# Minibinder variants against an Enterococcus DUF2187 protein

The target was a DUF2187 domain-containing protein from Enterococcus.

Target sequence: MASTYGFKSPQPSSLGERFSIGQEVFFEYNQETQLGIVKNKLNNSAIVKIIKSETEDLIDFTTVISYGDLVEPIM

Starting binder, 87 residues: DMEDRRTVKEVVDGLLKIHEEAVKQGGISKELAREFISLAENHIKMFIKKGKKIHAIMIMVTGVNLLLDLGEEKLVKELEKHFKENS

In silico complex, binder last:
Amino acid sequence: MASTYGFKSPQPSSLGERFSIGQEVFFEYNQETQLGIVKNKLNNSAIVKIIKSETEDLIDFTTVISYGDLVEPIM
Amino acid sequence: DMEDRRTVKEVVDGLLKIHEEAVKQGGISKELAREFISLAENHIKMFIKKGKKIHAIMIMVTGVNLLLDLGEEKLVKELEKHFKENS
Repeated sequence: MASTYGFKSPQPSSLGERFSIGQEVFFEYNQETQLGIVKNKLNNSAIVKIIKSETEDLIDFTTVISYGDLVEPIM
Repeated sequence: DMEDRRTVKEVVDGLLKIHEEAVKQGGISKELAREFISLAENHIKMFIKKGKKIHAIMIMVTGVNLLLDLGEEKLVKELEKHFKENS
């Protein structure tokens, strides 16, 4: 996990430890499922860039999503 | 449209900057809180008036989650109330 070491910033909560910078995640926005990439981690939320959406205006948008609302893709 | 996307990005970037400053200070000062709330609420209201509800939701969700990250539950409720009153 590239962003969790070598920084002086606060550590994410235990929920955030499940997610990595660069990881694909799913989340709901306006009742639509979005696919995003984790760009950075805060204490209780991740900064996520939307890479796939049925709503084109959302693609490449950066937002903040609570860890409890993120879903890991099944591999 | 492209102008609306740029505006949302600028608002989100501004909220992230205020969040970063609050983290550095060990909490959100009254000054930073006013700046954060004003930036979010003014643009939420603007986008709702333009019929751009998804853009307002982008800002509202971002703002709510940044405030939750700071532990600011009262400010979260204020922002959510503003969104509901203007929707």

The site combined target strand residues, including Tyr29, Ile47, Phe61 and Val64, with loops at Asn30 and Leu42 to Asn44 and a helical turn at Asp57 and Leu58. The starting binder met it with helices 1 and 3. All structures and outcomes here were computed rather than measured, so experiments might disagree. Each design was compared with the best so far, called the working design.

## 1. Aspartate 69 to asparagine

Given aspartate 69 to asparagine, the design was expected to bind less well than the starting binder. On helix 3, aspartate had touched target Leu42 and Asn43 and hydrogen-bonded to the backbones of Asn43 and Asn44. Asparagine kept only the Asn44 bond, suggesting that a carboxylate better suited this loop's backbone amides.

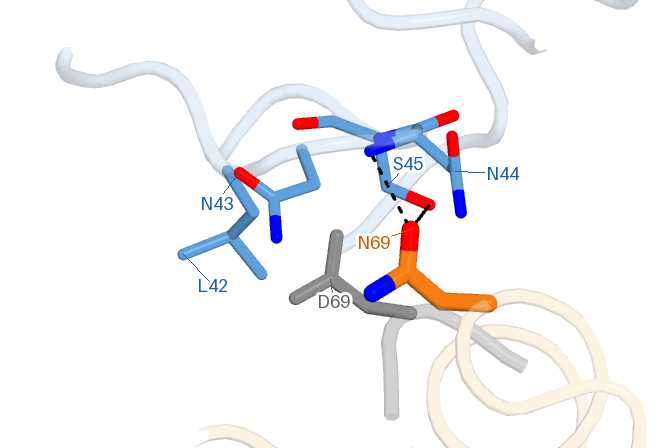
Aspartate 69 (gray) to asparagine (orange), with target Leu42, Asn43, Asn44 and Ser45 in blue. Throughout, dashed lines are the polar contacts of just the one model drawn; the discussion ignores those that don't recur across predictions.

## 2. Arginine 5 to asparagine

Within helix 1, changing arginine 5 to asparagine decreased predicted affinity. Arginine had hydrogen-bonded to the backbones of target Asp57 and Ile59. Asparagine made no lasting contact, probably because it was too short to reach.

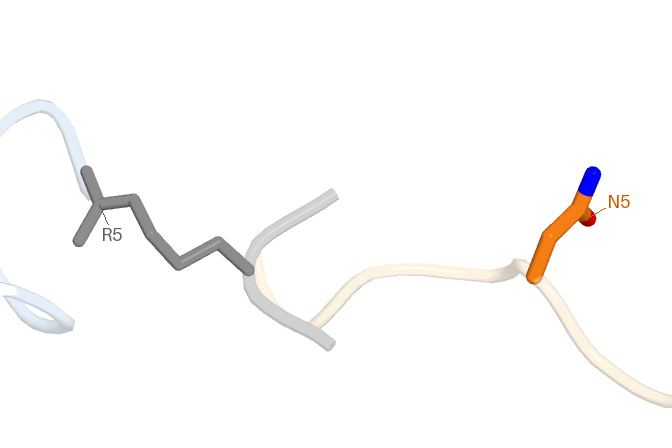
Arginine 5 to asparagine, with the old binder overlaid on the new pose and no target residue near enough to draw.

## 3. Isoleucine 57 to tyrosine

With isoleucine 57 to tyrosine, modelled binding got far better. Both side chains lay against target Tyr29 and Asn30 from helix 3, but tyrosine added a hydrogen bond to the Asn30 backbone. A broad ring with a polar tip apparently suited this spot, although binder Thr62 lost its packing against target Val64. This became the working design.

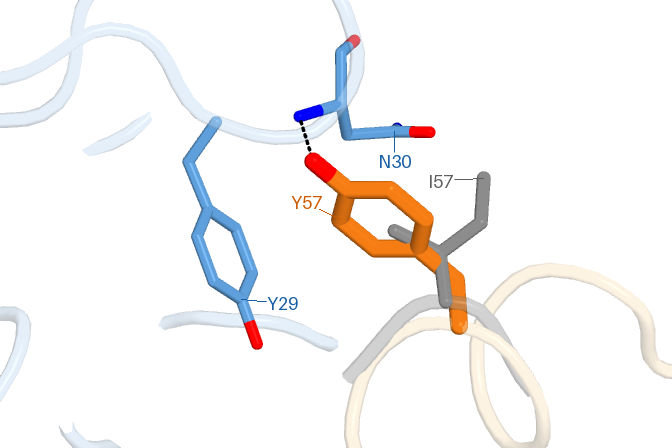
Isoleucine 57 to tyrosine, beside target Tyr29 and Asn30.

## 4. Isoleucine 54 to alanine

Given isoleucine 54 to alanine, binding was expected to fall far short of the working design. Isoleucine, on helix 3, had rested against target Asn30 and Leu58, while alanine held no stable contact. Its single methyl group probably left that space unfilled.

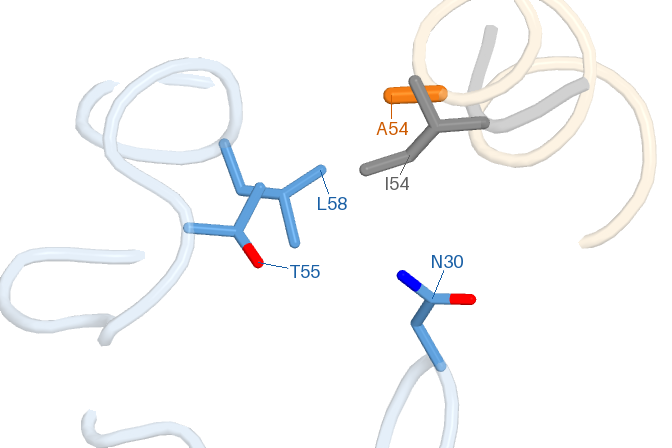
Isoleucine 54 to alanine, with target Asn30, Thr55 and Leu58.

## 5. Tyrosine 57 to arginine

Changing tyrosine 57 to arginine greatly decreased predicted affinity. Arginine touched target Tyr29, bonded to it through its own backbone and hydrogen-bonded to Asn30, but lost tyrosine's packing and backbone bond at Asn30. Binder Met58 also exchanged contacts, leaving target Leu58 and gaining Tyr29 and Thr63. A flexible, charged chain seemed a poor replacement for the ring.

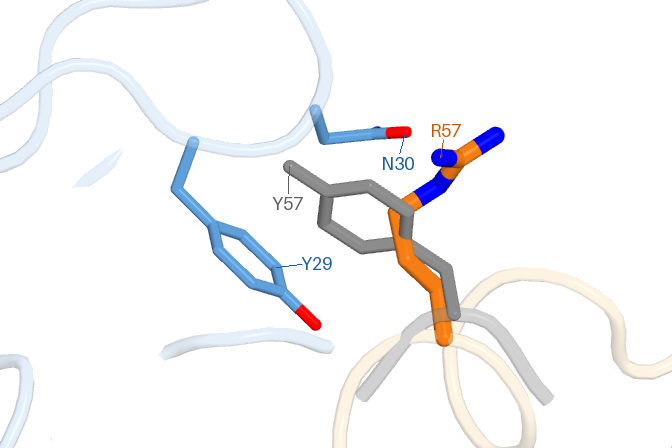
Tyrosine 57 to arginine, beside target Tyr29 and Asn30.

## 6. Asparagine 65 to leucine

With asparagine 65 to leucine, computed binding got far worse. On helix 3, asparagine had touched target Val64 and hydrogen-bonded to its backbone. Leucine touched Val64 and Ile65 without that bond, and the binder shifted. The nonpolar side chain may have left the strand's backbone without a polar partner.

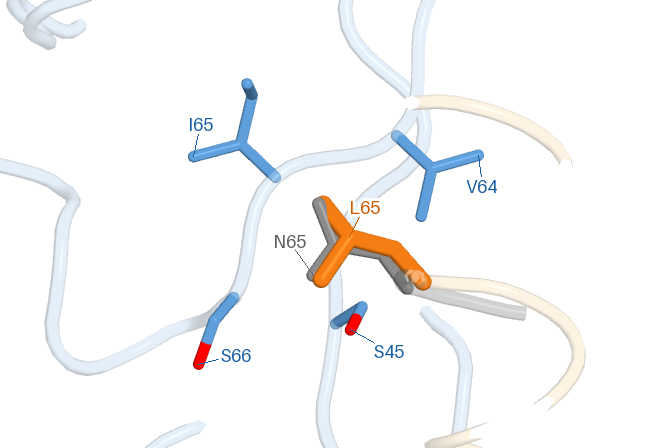
Asparagine 65 to leucine, with target Ser45, Val64, Ile65 and Ser66.

## 7. Asparagine 65 to tyrosine

Given asparagine 65 to tyrosine, the variant was expected to roughly equal the working design in binding. Again the backbone bond disappeared and the binder moved, but tyrosine lay along target Val64, Ile65 and Ser66 and hydrogen-bonded to the target's Asp69. Wider packing and a replacement polar contact may have supplied what leucine lacked. The working design kept Asn65.

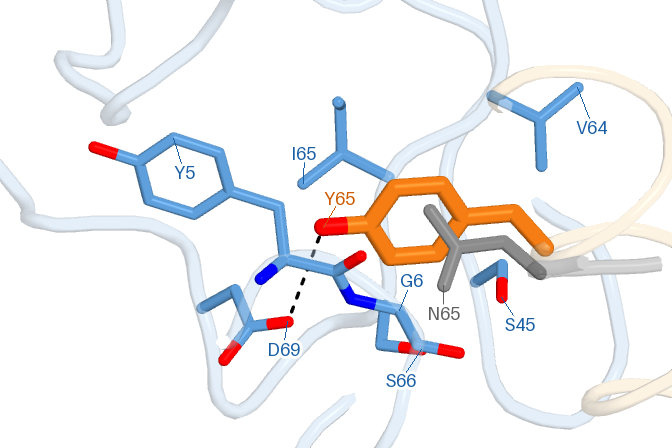
Asparagine 65 to tyrosine, with target residues including Val64, Ile65, Ser66 and Asp69.

## 8. Valine 8 to tryptophan

Within helix 1, changing valine 8 to tryptophan sharply decreased predicted affinity. Tryptophan kept valine's contact with target Phe61 and also reached Leu58, but the binder was displaced and its Tyr57 lost the bond to the target Asn30 backbone. The extra bulk probably disturbed the fit across the interface.

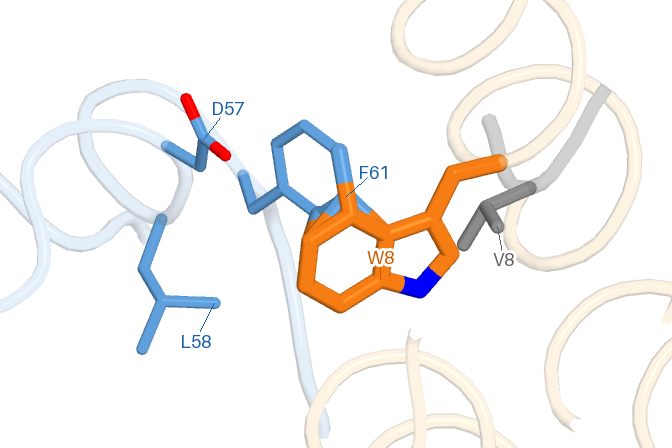
Valine 8 to tryptophan, with target Asp57, Leu58 and Phe61.

## 9. Tyrosine 57 to alanine

With tyrosine 57 to alanine, modelled binding got far worse. Alanine still touched target Tyr29 but lost both interactions with Asn30. New bonds from the backbones of binder Ile54 and Met58 to target Tyr29 apparently could not compensate.

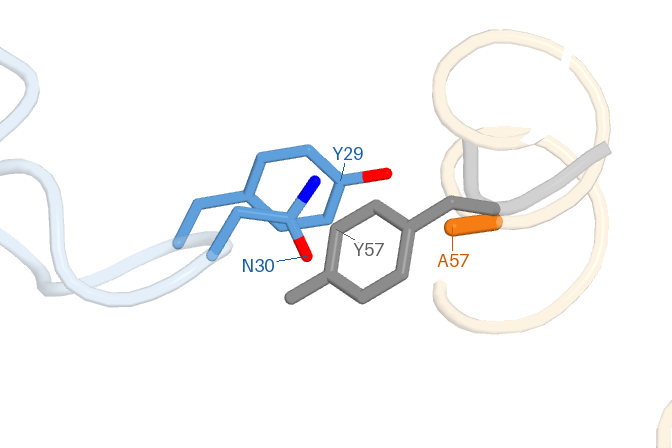
Tyrosine 57 to alanine, beside target Tyr29 and Asn30.

## 10. Tyrosine 57 to leucine

Given tyrosine 57 to leucine, binding was expected to fall well below that of the working design. Leucine touched target Asn30 but gave up the backbone bond and the Tyr29 contact. As with the original isoleucine, hydrophobic bulk alone seemed insufficient.

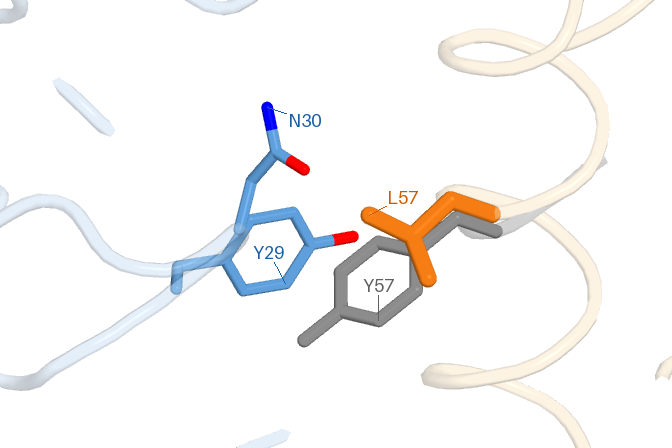
Tyrosine 57 to leucine, beside target Tyr29 and Asn30.

## 11. Valine 76 to alanine

Within helix 4, changing valine 76 to alanine increased predicted affinity. Neither residue had a persistent target contact, so direct interactions did not explain the gain. Elsewhere, binder Asp69 added packing and a backbone bond with target Asn44, and binder Val12 replaced Arg5 against target Phe61. The helices may have settled differently. Ala76 joined Tyr57 in the working design.

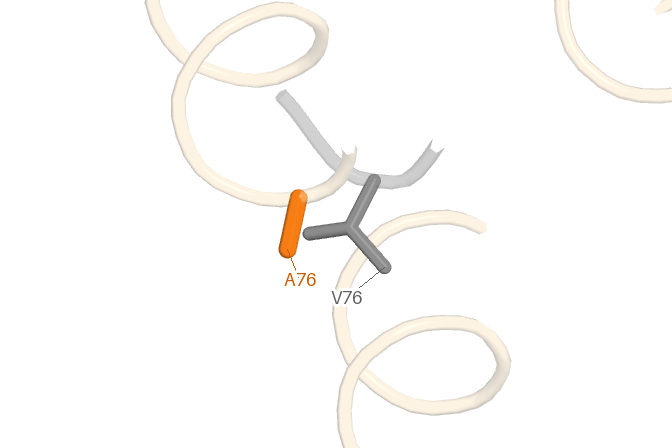
Valine 76 to alanine, with no target residue near enough to draw.

## 12. Tyrosine 57 to asparagine

With tyrosine 57 to asparagine, computed binding got worse. Asparagine touched and hydrogen-bonded to target Tyr29, but both it and binder Ile54 lacked the former contacts with target Asn30. Other contacts rearranged too. A short polar group seemingly could not span both target residues as tyrosine had.

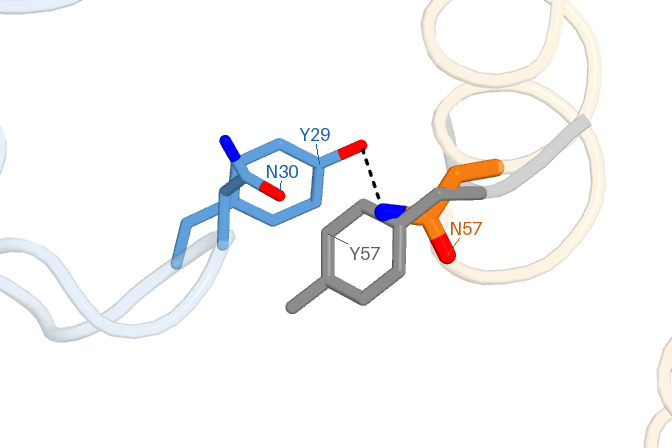
Tyrosine 57 to asparagine, beside target Tyr29 and Asn30.

## 13. Methionine 58 to valine

Given methionine 58 to valine, the variant was expected to surpass the working design in binding. Methionine, on helix 3, had touched target Leu58 and Phe61, whereas valine touched only Phe61. Binder Arg5 regained target Phe61 and binder Ile54 moved from target Asn30 to Thr55, while other packing was lost. The contacts gave no clear explanation, though a compact, less flexible side chain may have fitted more easily. Val58 was carried forward.

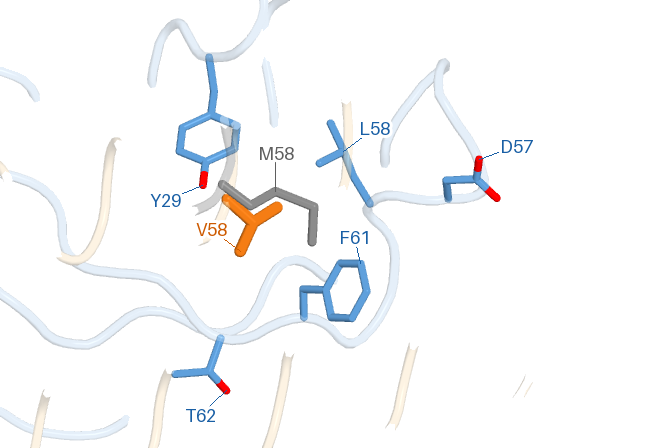
Methionine 58 to valine, with target Tyr29, Asp57, Leu58, Phe61 and Thr62.

## 14. Arginine 5 to tryptophan

Changing arginine 5 to tryptophan decreased predicted affinity. Tryptophan lay against target Asp57, Leu58 and Phe61 but lost arginine's bonds to the Asp57 and Ile59 backbones. Together with the asparagine result, this suggested that the position needed both reach and well-placed hydrogen-bond donors.

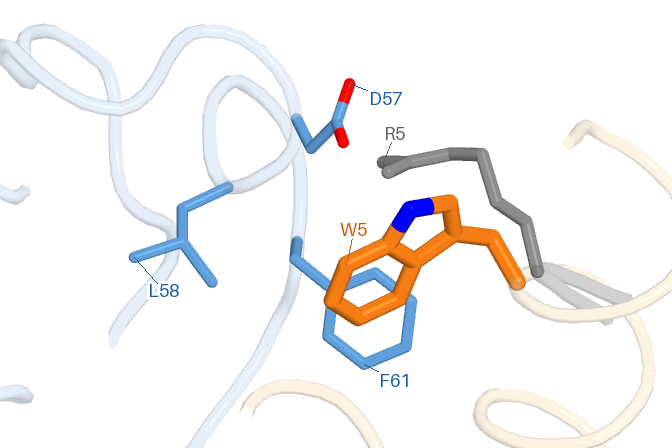
Arginine 5 to tryptophan, with the old binder overlaid on the new pose beside target Asp57, Leu58 and Phe61.

## 15. Leucine 66 to methionine

With leucine 66 to methionine, modelled binding stayed about where it was. Both side chains reached from helix 3 to target Val64, which seemed to accept either hydrophobic shape. The working design kept Leu66.

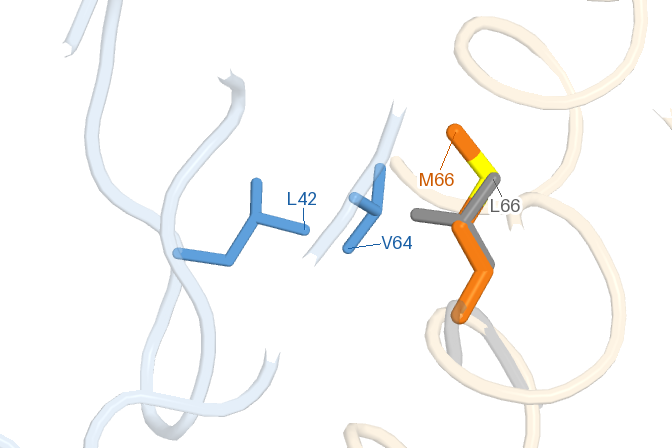
Leucine 66 to methionine, with target Leu42 and Val64.

## 16. Aspartate 1 to serine

Given aspartate 1 to serine, binding was expected to roughly match the working design. Neither residue engaged the target consistently from the binder's N-terminal loop, which probably explained why removing the charge mattered little. The substitution was not kept.

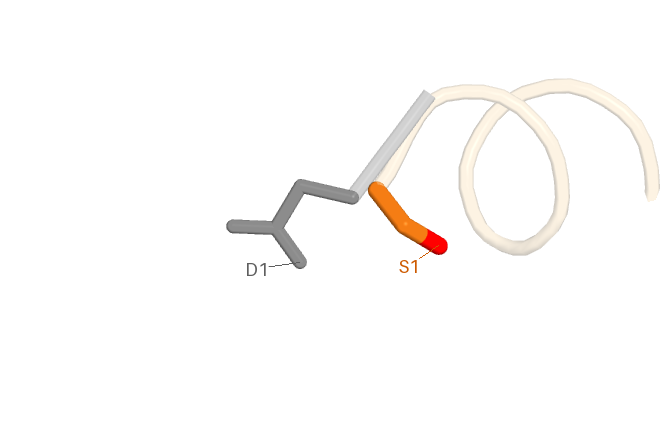
Aspartate 1 to serine, with no target residue near enough to draw.

## The best design and what the predictions favored

The best design combined isoleucine 57 to tyrosine, methionine 58 to valine and valine 76 to alanine. It was predicted to bind far better than the start, with a confidently modelled interface.

Final sequence: DMEDRRTVKEVVDGLLKIHEEAVKQGGISKELAREFISLAENHIKMFIKKGKKIHAYVIMVTGVNLLLDLGEEKLAKELEKHFKENS

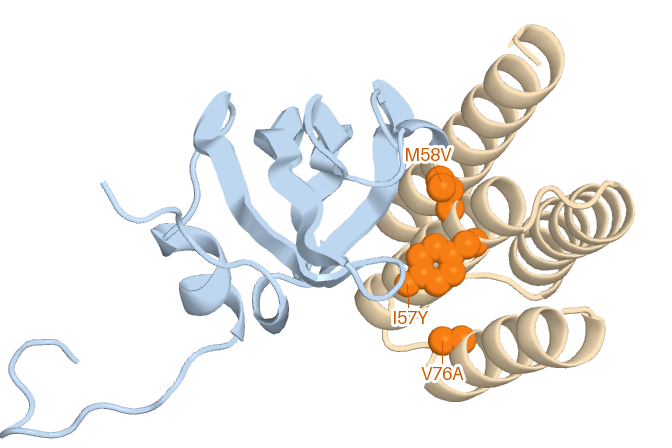
The final complex, with the target pale blue, the binder pale orange and side chains that differ from the start as orange spheres.

The predictions favored side chains that hydrogen-bonded to the target's backbone: binder Arg5 to Asp57 and Ile59, binder Tyr57 to Asn30, binder Asn65 to Val64, and binder Asp69 to Asn43, Asn44 and Ser45. Tyrosine outperformed every alternative tried at binder position 57, where it also covered target Tyr29. At binder position 65, tyrosine served about as well as asparagine.

Around these bonds, the models favored moderately sized hydrophobic residues: binder Val8 and Val58 against target Phe61, binder Ile54 against target Thr55 and Leu58, and leucine or methionine at binder position 66 against target Val64. Away from the interface, they preferred alanine to valine at binder position 76. The binder substitutions they disfavored were tryptophan at 8, alanine at 54, leucine at 65, asparagine at 69, and every tested replacement of Arg5 or Tyr57.